# Nanobody Variants Against a DUF305 Domain-Containing Protein

Target, a DUF305 domain-containing protein from Enterobacterales: MKHIYNLFLASLFTPLFYLPAAWAQSGGHPHTATPHAHYQDDPAFITKMDKIMVEMHQGMSEVALTGNKDIDFMIMMIPHHQGAIDMSRLILETSQDKEVQNMALSIITEQENEIAIMNQLIKEKKNAH

Starting nanobody: EVQLVESGGGVVQPGGSLRLSCAASGFLVSGVSMYWYRQAAGIERELIASIYLDGEIQYVDSVKGRFTISRDNSENTMYLQMNSLRAEDTGLYYCATAFIIRGRPHPVWGQGTLVTVSS

This is the structural model for those sequences.
């Protein structure tokens, strides 16, 4: 028990600093219809991302709940983590930005580790009374 | 110390084959997702193959059917078998991973091995 708590408490991920950037996005044009955002070099990117998000939400909503809220939290969080992994795998296919590559590699590894921990904890809690 | 060391690069003719190795130290290749990247002159590095922790393998379209990623846990080494090489496969090939230290992920990149496909 005590060793499991130490493992959980050691992982405080420091988020990226949210720098207020004056990203000057040009204002809307007065007569322009609202276009859908498309990526000319990868028009399938939005479709693939949408599919990943649908699968993630389906996985979270379709889990069989046990009635133990601690177990059920983890059962729902596993497909959520898999969605983040899948999105990160998707951006790795085309990104040439080293910072985005490193971020995606980190997200995949952190989320894979957390899934493994949650699966083990679910197993242990189901076997204990 | 955590390290990735690539080897096996060289000069080959078009249609030739090479096998790249990525020797890991300080962690087990069986415990992480691992990746091959390449960087051609004048462009940024790009992913070419992945072997994920869940066992899934993925290739980008330009190498699918020609390249094979694998790992050998007894040698603690990942491999890239490259067949039917083309001039556009010329570049510096890197292996990469990330692993957890004290609850935090750390990306790790090798130094690269040069592959030259010359006609």

The site was a mostly helical surface running from target Arg89 to Asn113, with hydrophobic Leu92, Leu105 and Ile108 set among charged and polar residues. The nanobody met it with all three CDR loops and part of its framework. Numbering is sequential along each chain and follows no antibody scheme.

All structures and outcomes here came from computation, not from measurement. Each round mutated the baseline, the best nanobody up to that point.

## CDR3 and CDR1

Round 1 made Arg102Lys + Pro105Leu in CDR3. Arg102 had no lasting target contact, while Pro105 rested against target Ser106 and Glu110. The pair was predicted to destabilize the complex and was dropped. No reliable binding mode emerged, possibly because the loop relied on proline's rigidity.

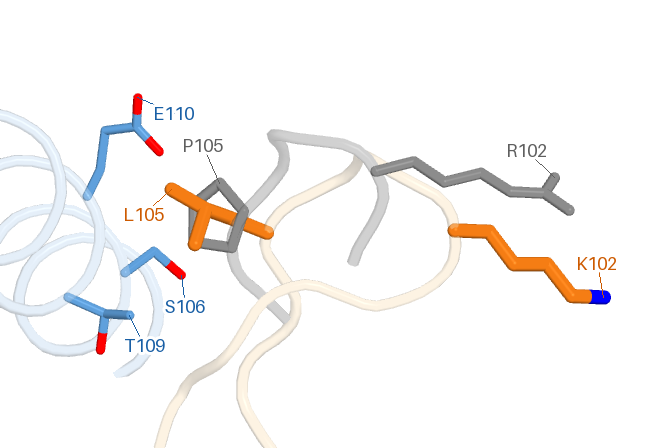
Arg102Lys + Pro105Leu, with old side chains in gray, new ones in orange, and target Ser106, Thr109 and Glu110 in blue. Each close-up shows one of several predicted models, with close polar atoms joined by dashes; only those that persist from model to model count as bonds in the text.

Round 2, Ser33Tyr + Pro105Gln, replaced the same proline and a CDR1 serine that hydrogen-bonded to target Glu112. It underperformed in silico and was set aside. The nanobody could not be placed with confidence; either tyrosine's bulk or a looser CDR3 could have been responsible.

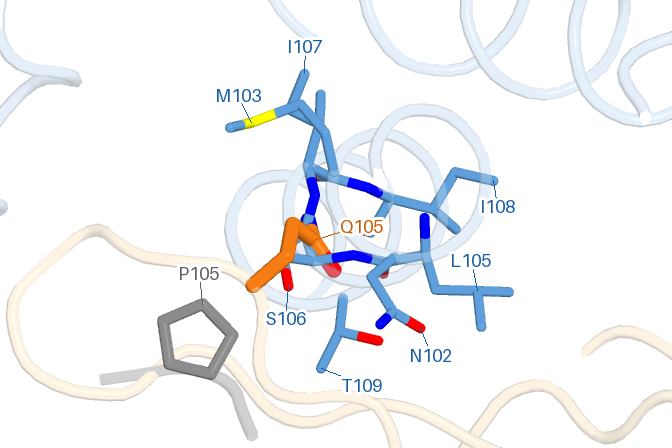
Pro105Gln, overlaid on the baseline pose, beside target Asn102 through Thr109.

Round 3 introduced Phe99Met + Arg102Ser in CDR3, where Phe99 only grazed target Thr109 and Arg102 had no regular partner. The predicted effect was strongly positive, and this became the baseline. Met99 still only brushed target Thr109 and Ser102 stayed free, so contacts did not explain the gain.

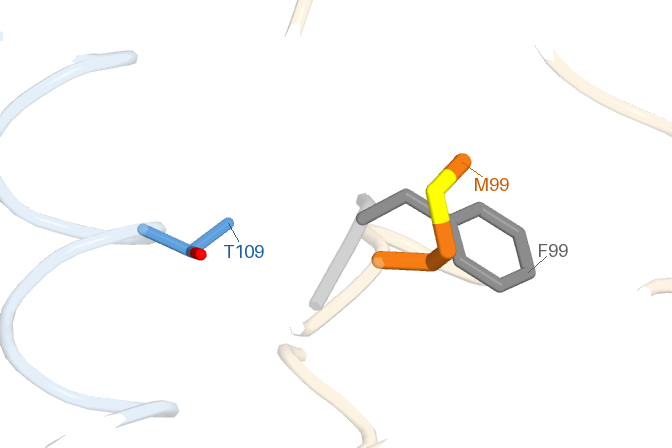
Phe99Met beside target Thr109.

## CDR2 and Its Neighboring Loops

Round 4 tested Gln58Arg + Arg104Gly. In CDR2, Gln58 touched and hydrogen-bonded to target Glu93; Arg104 in CDR3 made no persistent contact. Predicted binding was essentially unchanged, and the baseline stood. Arg58 formed a salt bridge with target Glu93, which framework Leu47 now also touched. However, it lay against target Arg89, and repulsion may have offset the attraction.

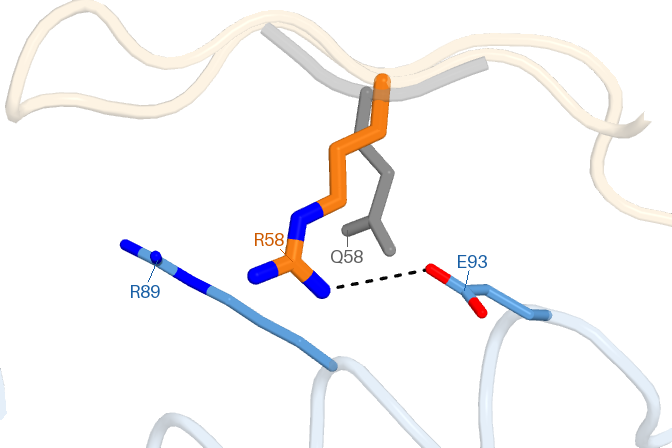
Gln58Arg with target Arg89 and Glu93.

Round 5, Ser33Lys + Glu56Asp, altered the serine bonded to target Glu112 and a CDR2 glutamate salt-bridged to target Arg89. The variant was predicted to bind far worse and was discarded. Its placement was uncertain. Although lysine complements glutamate in charge, it may have been too long for this position.

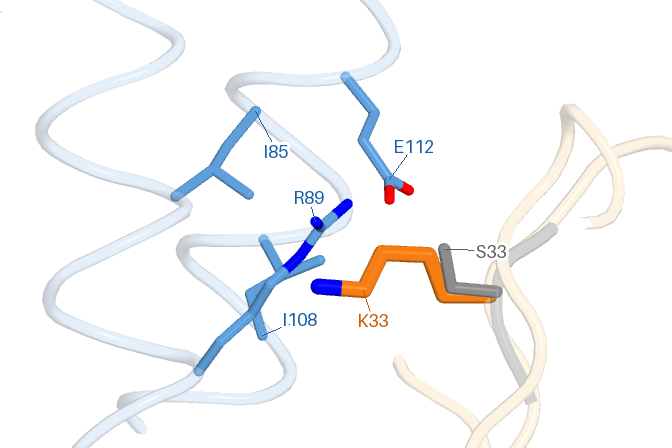
Ser33Lys, overlaid on the baseline pose, with target Ile85, Arg89, Ile108 and Glu112.

Round 6 made Tyr52Trp + Ile100Leu, at a CDR2 residue lying against target Arg89 and a CDR3 residue touching target Thr109. The predicted effect was neutral, and neither was kept. Both contacts survived and Leu100 reached target Asn113. Perhaps offsetting this, binder Asp54 and Glu56 lost their salt bridges to target Arg89, and binder Ala98 its packing against target Thr109.

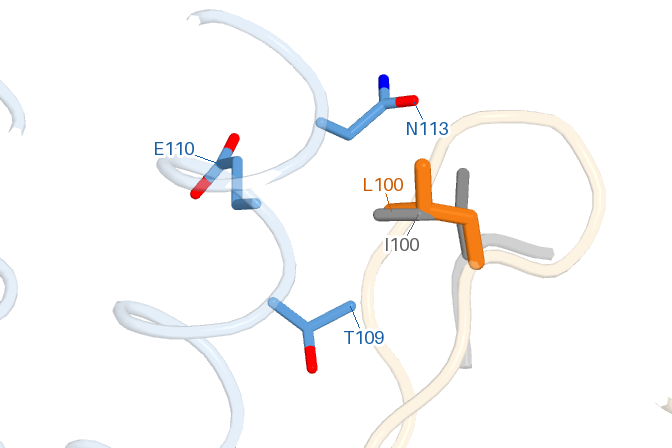
Ile100Leu with target Thr109, Glu110 and Asn113.

Round 7 combined Gln58Arg + Ser102Gly, changing the partner of target Glu93 and a CDR3 serine without stable contacts. It outperformed the baseline in silico and replaced it. Arg58 again bridged to target Glu93, and binder Leu47 gained the same contact as before. Arg58 remained near target Arg89 but no longer pressed against it, and Gly102 had no partner. The contrast with round 4 could reflect less repulsion, glycine's backbone freedom or the retention of binder Arg104.

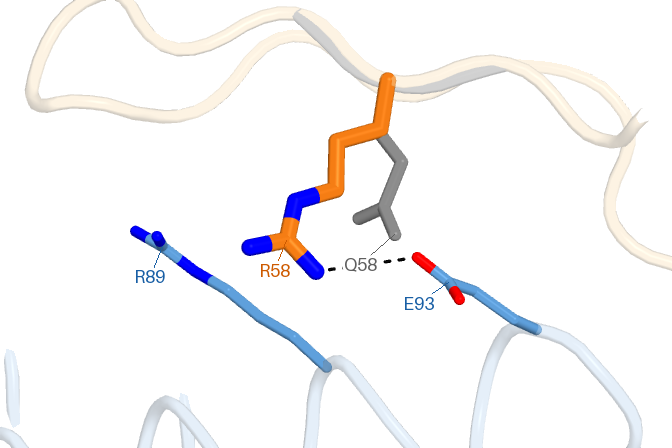
Gln58Arg with target Arg89 and Glu93, the earlier binder overlaid on the new pose.

## The Loops Along the Target Helix

Round 8 tried Ser33Ile + Tyr52Phe. Ser33 bonded to target Glu112, and Tyr52 now touched both target Arg89 and Ile108. The pair was predicted to diminish binding sharply and was rejected. No dependable pose was found. Each mutation removed a hydroxyl, and isoleucine's inability to replace the serine's hydrogen bond may have mattered.

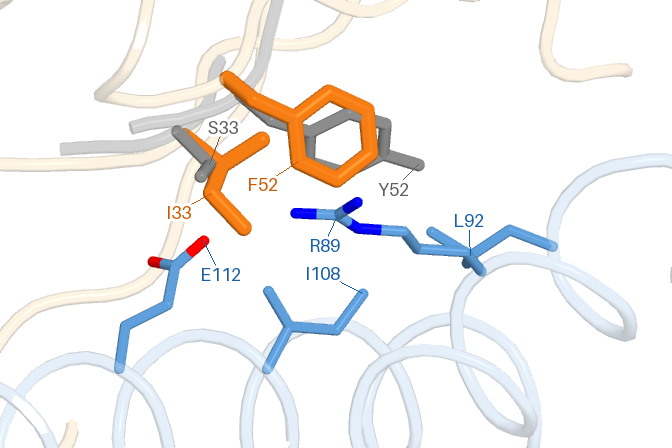
Ser33Ile + Tyr52Phe, overlaid on the baseline pose, with target Arg89, Leu92, Ile108 and Glu112.

Round 9, Ser33Asn + Leu53Tyr, enlarged the CDR1 and CDR2 residues that contacted target Glu112. The predicted effect was negative, leaving the baseline in place. Asn33 kept the hydrogen bond and Tyr53 the packing. Elsewhere, binder Tyr52 left target Ile108, Asp54 lost its bridge to target Arg89, and Ala98 lost its backbone hydrogen bond to target Thr109. The added bulk may have shifted the nanobody.

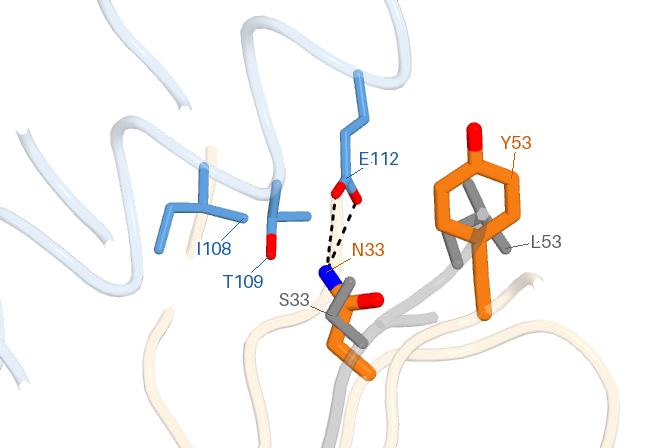
Ser33Asn + Leu53Tyr with target Ile108, Thr109 and Glu112.

Round 10 made Leu28Tyr + Pro107His. Leu28 in CDR1 had no consistent contact, whereas Pro107 in CDR3 sat against target Asn102. The variant underperformed badly in silico and was dropped. Its binding mode was unresolved, perhaps because histidine crowded the helix or changed the loop's shape.

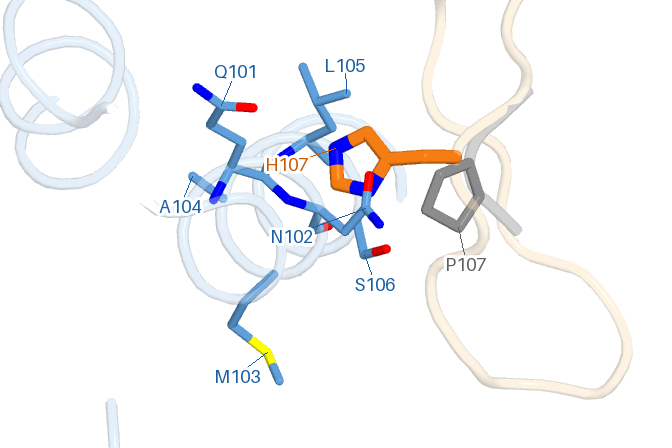
Pro107His, overlaid on the baseline pose, beside target Gln101 through Ser106.

Round 11 tested Leu53Trp + Arg58Ala in CDR2, replacing residues that touched target Glu112 and bridged to target Glu93, respectively. This was predicted to destabilize the complex greatly and was not retained. Trp53 still met target Glu112, but Ala58 had no partner. Binder Tyr35, Leu47 and Tyr52 lost contact with target Leu92, Glu93 and Ile108, respectively, suggesting that the missing bridge, the larger ring or both loosened the wider interface.

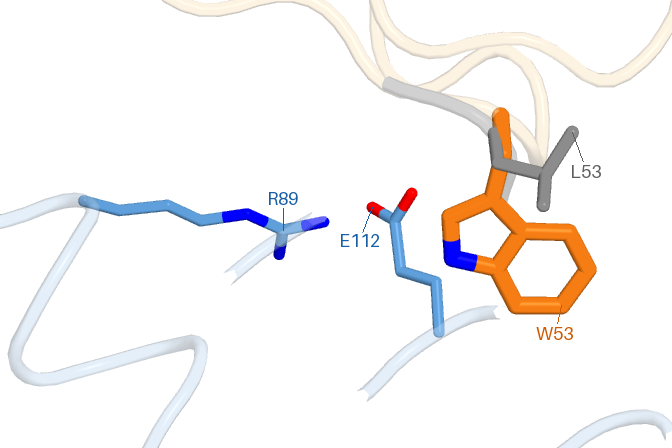
Leu53Trp with target Arg89 and Glu112.

Round 12, Tyr52Glu + Leu53Lys, put charges where tyrosine had touched target Arg89 and Ile108 and leucine had touched target Glu112. Predicted to bind much worse, it was discarded. The model settled on no trustworthy arrangement. The charges were nominally complementary, so nonpolar packing probably mattered more here.

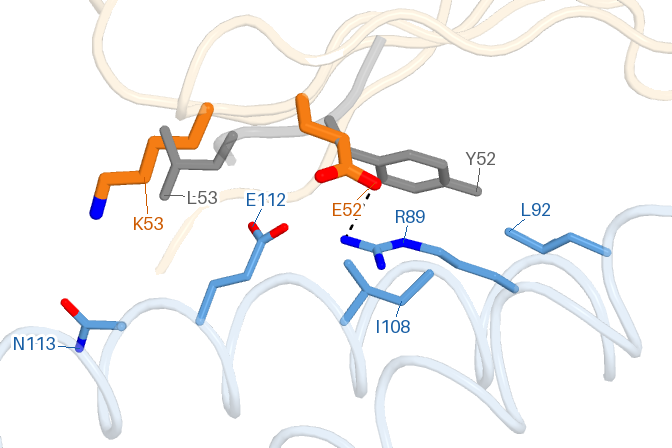
Tyr52Glu + Leu53Lys with target Arg89, Leu92, Ile108, Glu112 and Asn113.

## The Hydrophobic Patch and Its Rim

Round 13 introduced Ala98Asp + Met99Leu in CDR3. Ala98 nestled against target Leu105 and Thr109, with a backbone hydrogen bond to the latter, which Met99 only skimmed. The predicted effect was strongly negative, and the baseline held. No clear pose resulted; burying a carboxylate beside a leucine was a plausible cause.

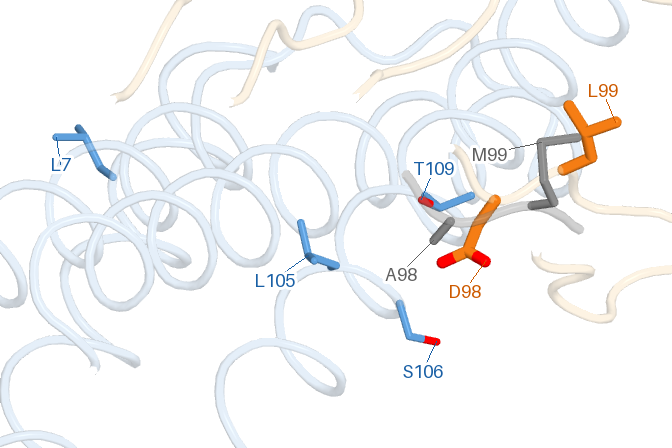
Ala98Asp + Met99Leu with target Leu105, Ser106 and Thr109.

Round 14 made Tyr35Phe + Leu53Val. Tyr35 in CDR1 lay on target Leu92 and Leu105, and Leu53 on target Glu112. The pair was predicted to diminish binding and was set aside. Those contacts persisted and Phe35 added target Ile108, so the contacts offered no explanation.

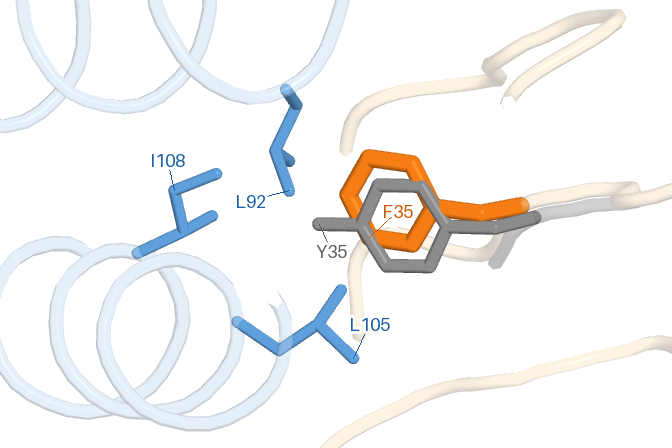
Tyr35Phe with target Leu92, Leu105 and Ile108.

Round 15, Glu56Asp + Met99Val, shortened the CDR2 acid bridged to target Arg89 and the CDR3 residue grazing target Thr109. It was predicted to boost binding and became the baseline. Asp56 and Val99 preserved those interactions, while binder Tyr52 and Ile100 lost contact with target Ile108 and Glu110, respectively. The gain was not evident from contacts, but it suggested that Ser33Lys had been the main liability in round 5.

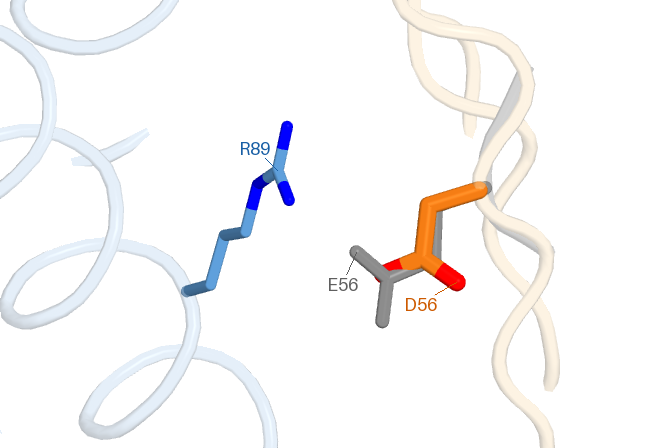
Glu56Asp beside target Arg89.

## The Whole Interface

The best design, from round 15: EVQLVESGGGVVQPGGSLRLSCAASGFLVSGVSMYWYRQAAGIERELIASIYLDGDIRYVDSVKGRFTISRDNSENTMYLQMNSLRAEDTGLYYCATAVIIGGRPHPVWGQGTLVTVSS

It carried Glu56Asp + Gln58Arg + Phe99Val + Arg102Gly and was predicted to bind far better than the start, with a confidently modelled interface.

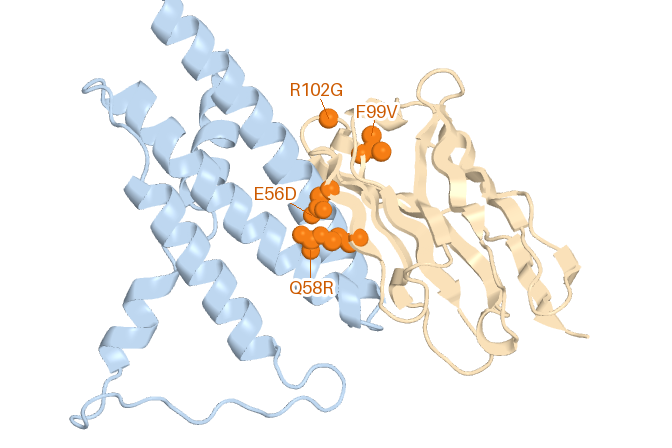
The final complex, with the target in pale blue, the binder in pale orange and side chains differing from the start as orange spheres.

The predictions favored nonpolar packing over target Leu92 and Leu105, supplied by binder Tyr35, Leu47, Ala98 and Trp109. Polar interactions surrounded it: binder Asp54 and Asp56 paired with target Arg89, while binder Ser33, Arg45 and Trp109 hydrogen-bonded to target Glu112, Gln101 and Asn102, respectively. The leading designs kept Tyr52, Leu53 and the CDR3 prolines, with smaller residues at binder positions 99 and 102. They also had Arg58, although its bridge to target Glu93 was not evident in the final model.

Because mutations came in pairs, single-position preferences remain inferences. With that limit, the predictions favored avoiding larger residues at binder position 33, charges at 52, 53 or 98, aromatic bulk at 53, alanine at 58, and replacement of Pro105 or Pro107.